Target, an MTH1187 family thiamine-binding protein from a Candidatus Methanomethylicia archaeon: MTAIVEFTVLPLGTPGTSARQYVAKALKALKDAGYSYQLTPMGTIVEAPTIEEALKAVTIAHNSLFEEGVQRVVTVIKVDDRRDKPGMRAQEKVEAALSELKKLEGEG

Starting design, a 68-residue minibinder: SELTREFMANLADDLRMLARNGFSADEIKEILDFKVELFADVLGLSDEETQALKDEAAEMVDEYFASQ

Backbone model:
């Protein structure tokens, strides 16, 4: 099961400080915590086994900016949580429905 | 330029979302400036190209708030 997040950590009130420095801090925090990431022109992508793990990565990146003396961070997150397995998921749903149908027919 | 067009559309979406959540025009400009700097750094854009994108983003913000 694979969850994908695309996010940007956005410090506010940081006059004169370039975006590069904050992004580098966040990416180092991700790397140090053992997360793989992809920096794109649109934001940072992390793929994880679950949405909980993907959001932990976002939290680590977000919190890292406060270590730089920032007092306010806005983080924008897009989540794609793909739990669909077309063949296997569909078959599991059919089997469950048939099991329930057999229970209802036999009991009632 | 297709990527730049897609990026600017994403900035417009961010603008609307931030405005709906009560961010001021000045706060939104600071946020969009940060996103433009990131975009420009990853793509290796010139300072002139970067400033042009920042100016376009600021105009989007001003136009949005003037229309509200």
């Amino acid at each position: 099961m694979t969850a994908i997040v695309e996010f940007t950590v956005l410090p506010l009130g940081t006059p004169g400080t370039s975006a590069r420095q904050y992004v580098a801090k966040a990416l180092k925090a991700l790397k140090d915590a053992g997360y793989s990431y992809q920096l794109t022109p649109m934001g940072t992508i992390v793929e994880a086994p679950t949405i909980e793990e993907a959001l932990k990565a976002v939290t680590i990146a977000h919190n890292s900016l406060f270590e730089e003396g920032v007092q306010r961070v806005v983080t924008v997150i897009k989540v794609d949580d793909r739990r669909d397995k077309p063949g296997m998921r569909a078959q599991e749903k059919v089997e469950a429905a048939l099991s329930e149908l057999k229970k209802l027919e036999g009991e009632g | 330029s297709e990527l730049t067009r897609e990026f600017m559309a994403n900035l417009a979406d961010d603008l609307r979302m931030l405005a709906r959540n009560g961010f001021s025009a000045d706060e939104i400009k600071e946020i969009l400036d940060f996103k433009v700097e990131l975009f420009a750094d990853v793509l290796g854009l010139s300072d002139e190209e970067t400033q042009a994108l920042k100016d376009e983003a600021a105009e989007m913000v001003d136009e949005y708030f003037a229309s509200q």

The site centres on the target's strand residues Leu10, Val74 and Val76, together with the loop from Leu12 to Thr14, the helix from Ala19 to Val23, and the stretch from Leu39 to Met42. Two binder helices and their connecting loop cover this largely nonpolar surface. All structures and binding outcomes here come from computational prediction, and none has been measured. Each step modifies the template, meaning the best design so far.

Step 1 changes Ile31 to Leu in the binder's second helix, where isoleucine rests against the target's Leu10, Leu12 and Val74. The variant is a better predicted binder and becomes the template. Leucine touches the same residues, so the contacts alone do not explain the gain. Its different branching may fit this hydrophobic patch more comfortably, and it generally suits a helix better.

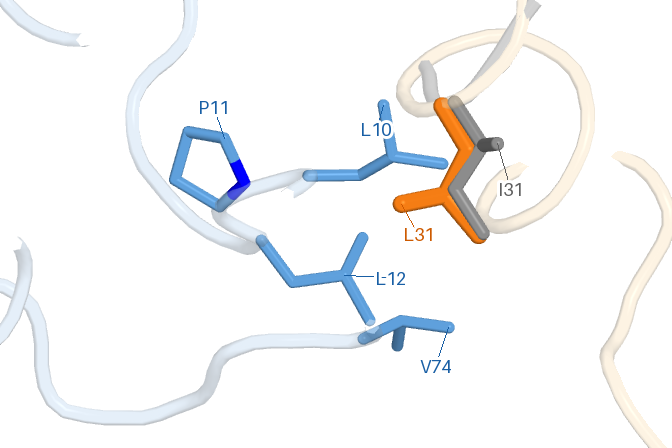
Ile31 to Leu, with the old side chain gray, the new one orange, and target Leu10, Pro11, Leu12 and Val74 blue. The close-ups each come from a single predicted structure, whose polar contacts are dashed; the text follows the consensus of the predictions, so the two can differ.

Step 2 changes Asp41 to Ser, further along that helix, where aspartate forms a salt bridge with target Arg20. Computed binding is about the same, and the template stays. Serine makes a hydrogen bond to the same arginine, which suggests that a neutral polar partner can stand in for the charge.

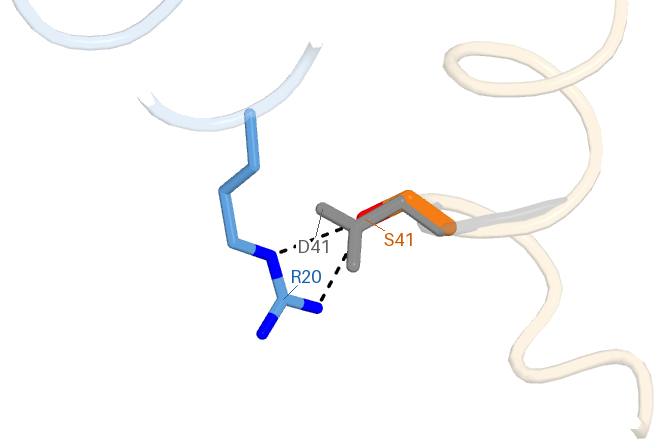
Asp41 to Ser beside target Arg20.

In step 3 the substitution is Phe39 to Leu, at a second-helix position that lies against target Pro41. Predicted binding is weaker, so phenylalanine is kept. Leucine still reaches Pro41, but the binder's Leu43 no longer does. The larger ring may support the packing of this whole end of the helix.

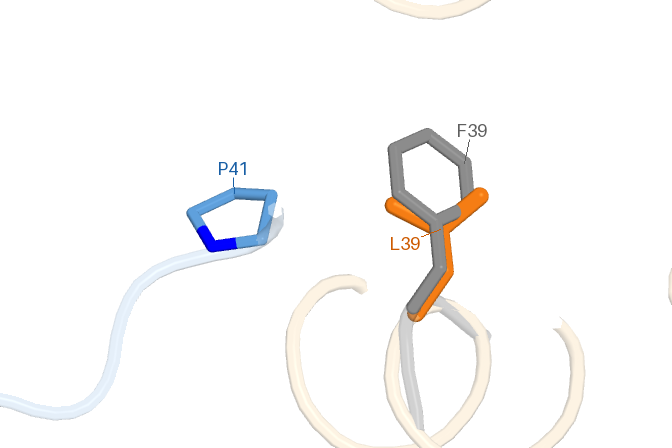
Phe39 to Leu near target Pro41, with the old binder laid onto the new pose.

Step 4 takes Leu43 to Ala, shortening another side chain that touches target Pro41. Predicted binding holds level, and Leu43 remains. Alanine has no lasting contact with the target, while binder Leu38 picks up target Ala19. Either the leucine's contact is worth little or the new one offsets its loss.

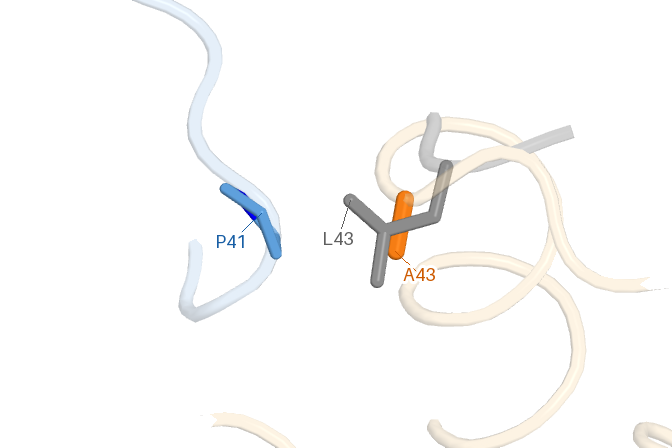
Leu43 to Ala near target Pro41.

Step 5 changes Leu43 to Tyr, at the same contact with target Pro41. This is a predicted loss and is set aside. Tyrosine also fails to settle against the target. Since alanine gives up that contact without penalty, the likelier problem is fitting in a bulky ring with a polar tip.

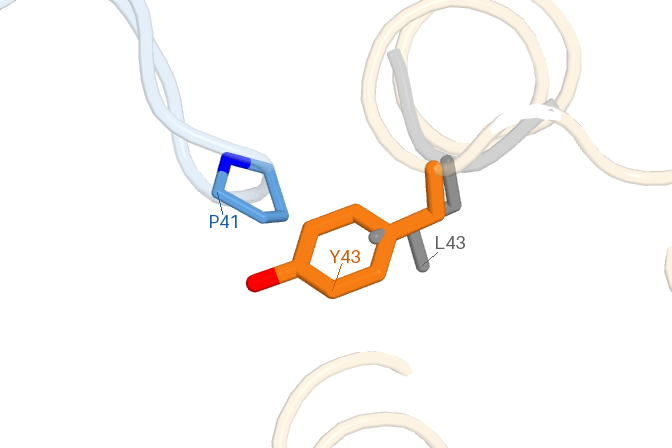
Leu43 to Tyr near target Pro41.

Step 6 combines Leu3 to Met with Leu38 to His. Leu3, in the first helix, has no consistent target partner, and Leu38, in the second, sits against target Val23. Computed binding goes up, and both substitutions enter the template. Met3 only grazes target Pro41. His38 keeps Val23, adds target Leu39 and Pro41, and hydrogen bonds to the backbone of target Thr40, while binder Val42 loses Leu39. A ring that both packs and satisfies a backbone polar group is a plausible reason, though neither substitution is tested alone.

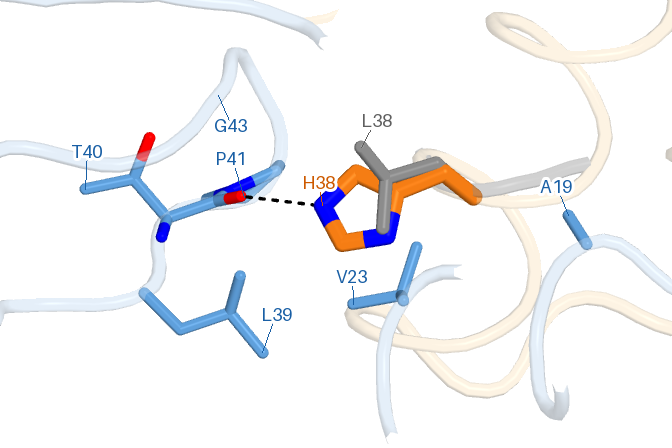
Leu38 to His among target Ala19, Val23, Leu39, Thr40, Pro41 and Gly43.

Step 7 reverses a charge in the first helix with Glu6 to Arg, where glutamate just brushes target Met42. There is no appreciable change in predicted binding, and the template stands. Arginine makes the same marginal contact, so the position is probably too peripheral for its charge to matter.

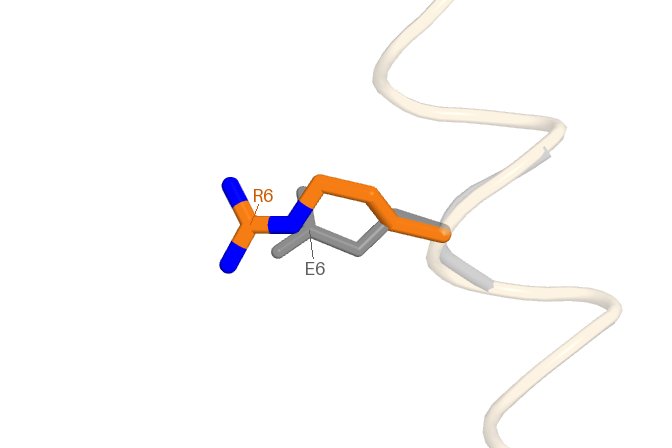
Glu6 to Arg, with no target residue close enough to be drawn.

Step 8 pairs Glu2 to Asn with Asp14 to Trp, both in the first helix. Glu2 lies near the like charge of target Glu105, and Asp14 skims target Val76. Computed binding stays about where it was, and neither is adopted. Asn2 has no regular partner, and Trp14 lies across target Thr8, Leu10 and Val76. However, binder Val42 loses target Thr40 and binder Leu43 loses target Pro41, so gains in one region may be cancelled in another.

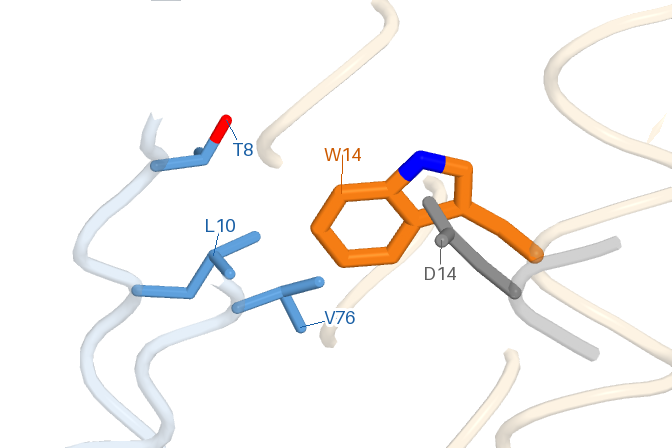
Asp14 to Trp with target Thr8, Leu10 and Val76.

Step 9 changes Asn10 to Gln in the first helix and Phe23 to Leu in the loop. The old residues rest on target Met42 and Val74, respectively. The variant is a comparable predicted binder and is not carried forward. Gln10 makes only glancing contact with target Glu6, Met42 and Lys78, as Leu23 does with target Arg72 and Val74, and binder Val42 loses target Thr40. Close packing at these positions appears dispensable.

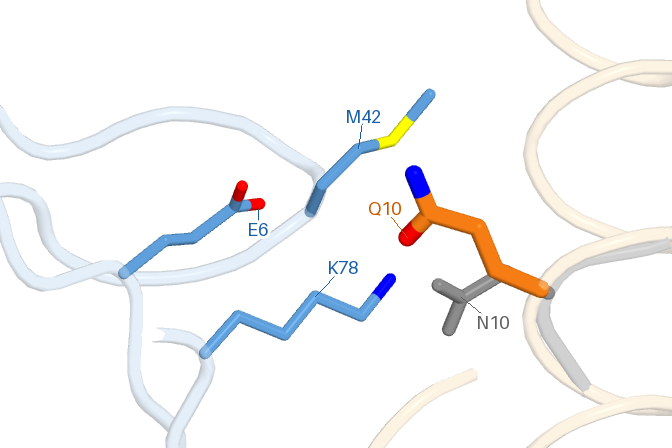
Asn10 to Gln with target Glu6, Met42 and Lys78.

Step 10 is Glu27 to Gln, early in the second helix. The glutamate leans on target Leu12 and forms a salt bridge with target Arg72. Predicted binding is essentially unchanged, and Glu27 stays. Glutamine keeps the Leu12 contact without the salt bridge, suggesting that this charge pair adds little.

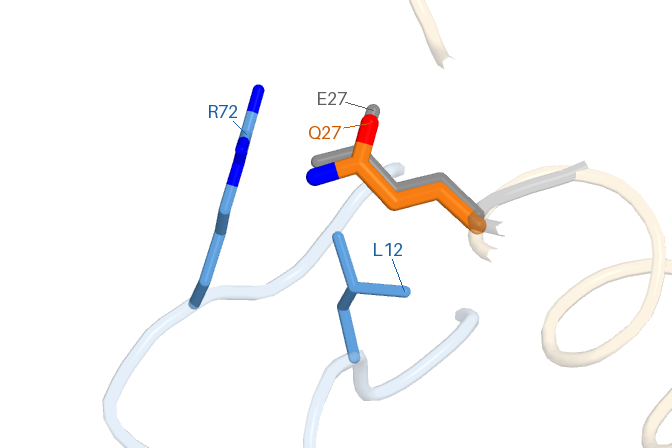
Glu27 to Gln with target Leu12 and Arg72.

Step 11 joins Phe23 to Leu with Val42 to Leu. Phe23 covers target Val74, and Val42, in the second helix, meets target Thr40 and Pro41. The result is neither a predicted gain nor a loss, so the template is retained. Leu42 extends to target Leu39 as well, while Leu23 only skims target Arg72 and Val74. The extra reach brings no evident benefit in this pairing.

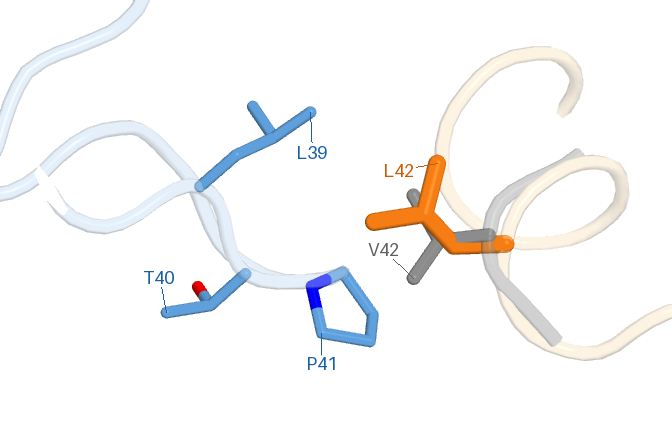
Val42 to Leu with target Leu39, Thr40 and Pro41.

Step 12 changes Phe34 to Gln in the middle of the second helix, where the ring nestles among target Leu10, Pro11, Ala19, Tyr22 and Val23. Computed binding goes down, and Phe34 is kept. Glutamine retains only Pro11, adding a hydrogen bond to its backbone. Binder Glu37 gains packing against target Ala19, and binder Val42 loses target Thr40. The new interactions probably cannot repay the loss of a ring filling a hydrophobic pocket.

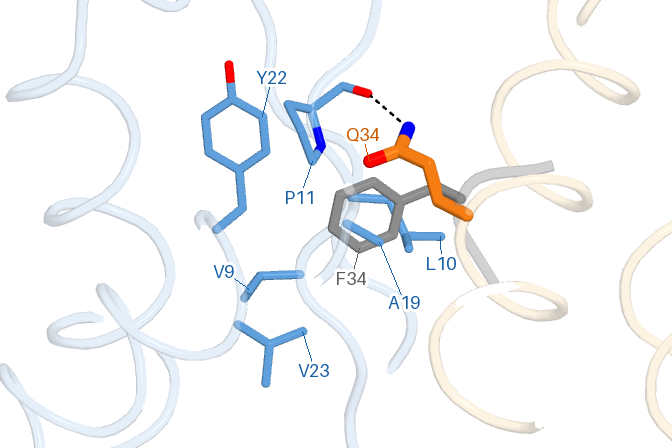
Phe34 to Gln among target Val9, Leu10, Pro11, Ala19, Tyr22 and Val23.

Step 13 introduces Leu18 to Phe in the first helix and Lys35 to Tyr in the second. Leu18 lightly touches target Val74, and Lys35 lies along target Leu10. Predicted binding is much as before, and the template does not change. Phe18 now meets target Val76 and Tyr35 covers target Thr8 and Leu10, but binder Asn10 loses target Met42. As in step 8, more aromatic surface over the strands may simply trade one contact for another.

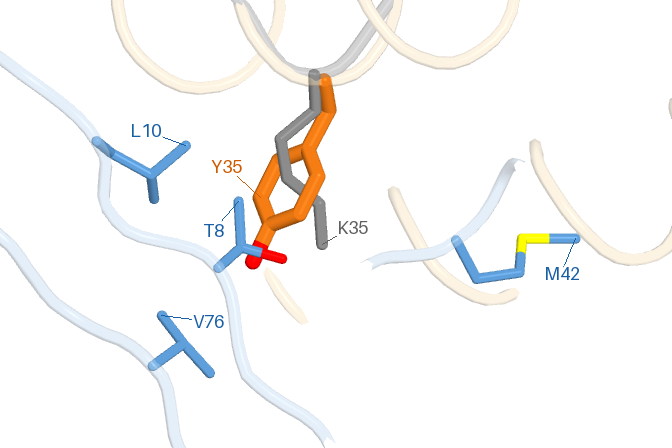
Lys35 to Tyr with target Thr8, Leu10, Met42 and Val76.

Step 14 combines Phe7 to Trp with Glu27 to Ser. Phe7, in the first helix, sits on target Met42, and Glu27 engages target Leu12 and Arg72. The variant is a far poorer predicted binder and is dropped. Trp7 still meets Met42, and Ser27 keeps Leu12 but lacks the salt bridge, so the contacts do not explain so large a loss. Because glutamine at 27 loses that bridge harmlessly, the bulk of tryptophan or the shortness of serine is more suspect, but this step cannot separate them.

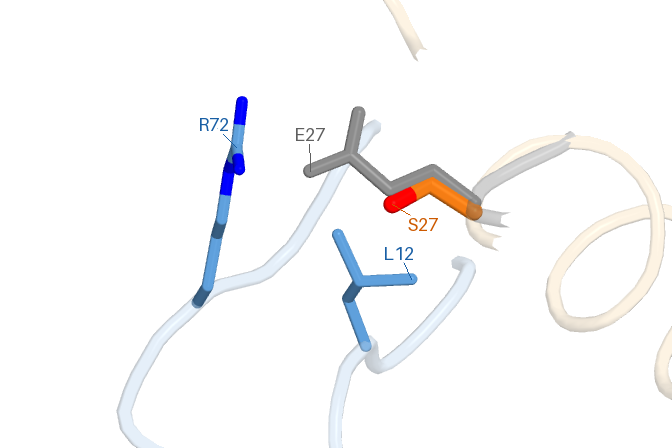
Glu27 to Ser with target Leu12 and Arg72.

Step 15 makes Phe23 to Leu alone, at the loop's contact with target Val74. Computed binding shows no real shift, and Phe23 stays. Leucine again just brushes target Arg72 and Val74, and binder Val42 loses target Thr40. Together with steps 9 and 11, this suggests the loop does not need an aromatic ring.

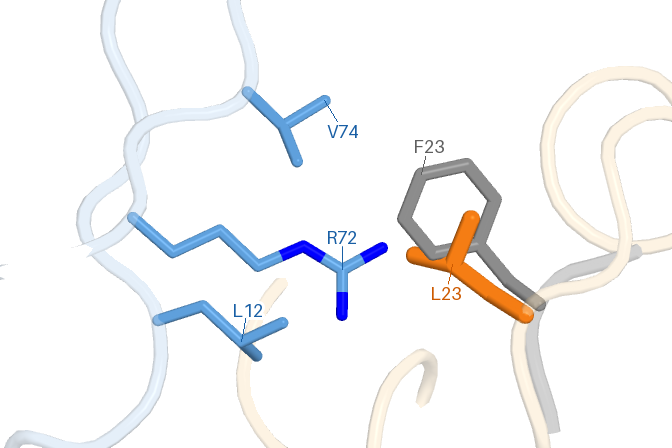
Phe23 to Leu with target Leu12, Arg72 and Val74.

Step 16 pairs Glu6 to Gln with Phe34 to Ile. Glu6 grazes target Met42, and Phe34 fills the pocket between target Leu10 and Val23. Predicted binding is weaker, and both are discarded. Gln6 grazes Met42 as before. Ile34 keeps target Leu10, Pro11 and Ala19 but misses Tyr22 and Val23, and binder Asn10 and Val42 lose target Met42 and Thr40, respectively. Given steps 7 and 12, position 34 is the likelier cause, with isoleucine too short to span the pocket.

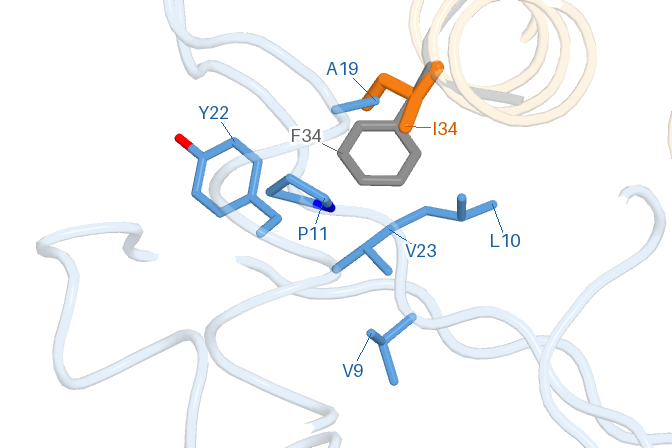
Phe34 to Ile among target Val9, Leu10, Pro11, Ala19, Tyr22 and Val23.

The best design is the template from step 6, carrying Leu3 to Met, Ile31 to Leu and Leu38 to His. It is a far better predicted binder than the start, and its interface is modelled with confidence.

Final sequence: SEMTREFMANLADDLRMLARNGFSADEIKELLDFKVEHFADVLGLSDEETQALKDEAAEMVDEYFASQ

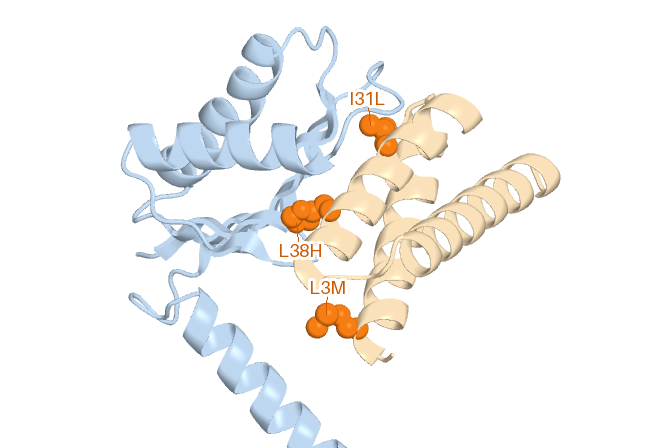
The final complex, with the target pale blue, the binder pale orange, and the substituted Met3, Leu31 and His38 side chains as orange spheres.

Against this target, the predictions favor an interface carried mainly by the binder's second helix. They favor leucine at 31 on target Leu10, Leu12 and Val74, phenylalanine at 34 reaching target Tyr22 and Val23, and phenylalanine at 39 against target Pro41 and Met42. Histidine at 38, which packs while bonding to the backbone of target Thr40, is favored in combination with Met3.

Computed binding tolerates serine at 41 or glutamine at 27 in place of a salt bridge, as well as arginine at 6, leucine at 23 and alanine at 43. Extra aromatic rings at 14, 18 and 35 bring no predicted gain in the combinations tried. The predictions argue against smaller or polar residues at 34, leucine at 39, tyrosine at 43 and, above all, tryptophan at 7 together with serine at 27.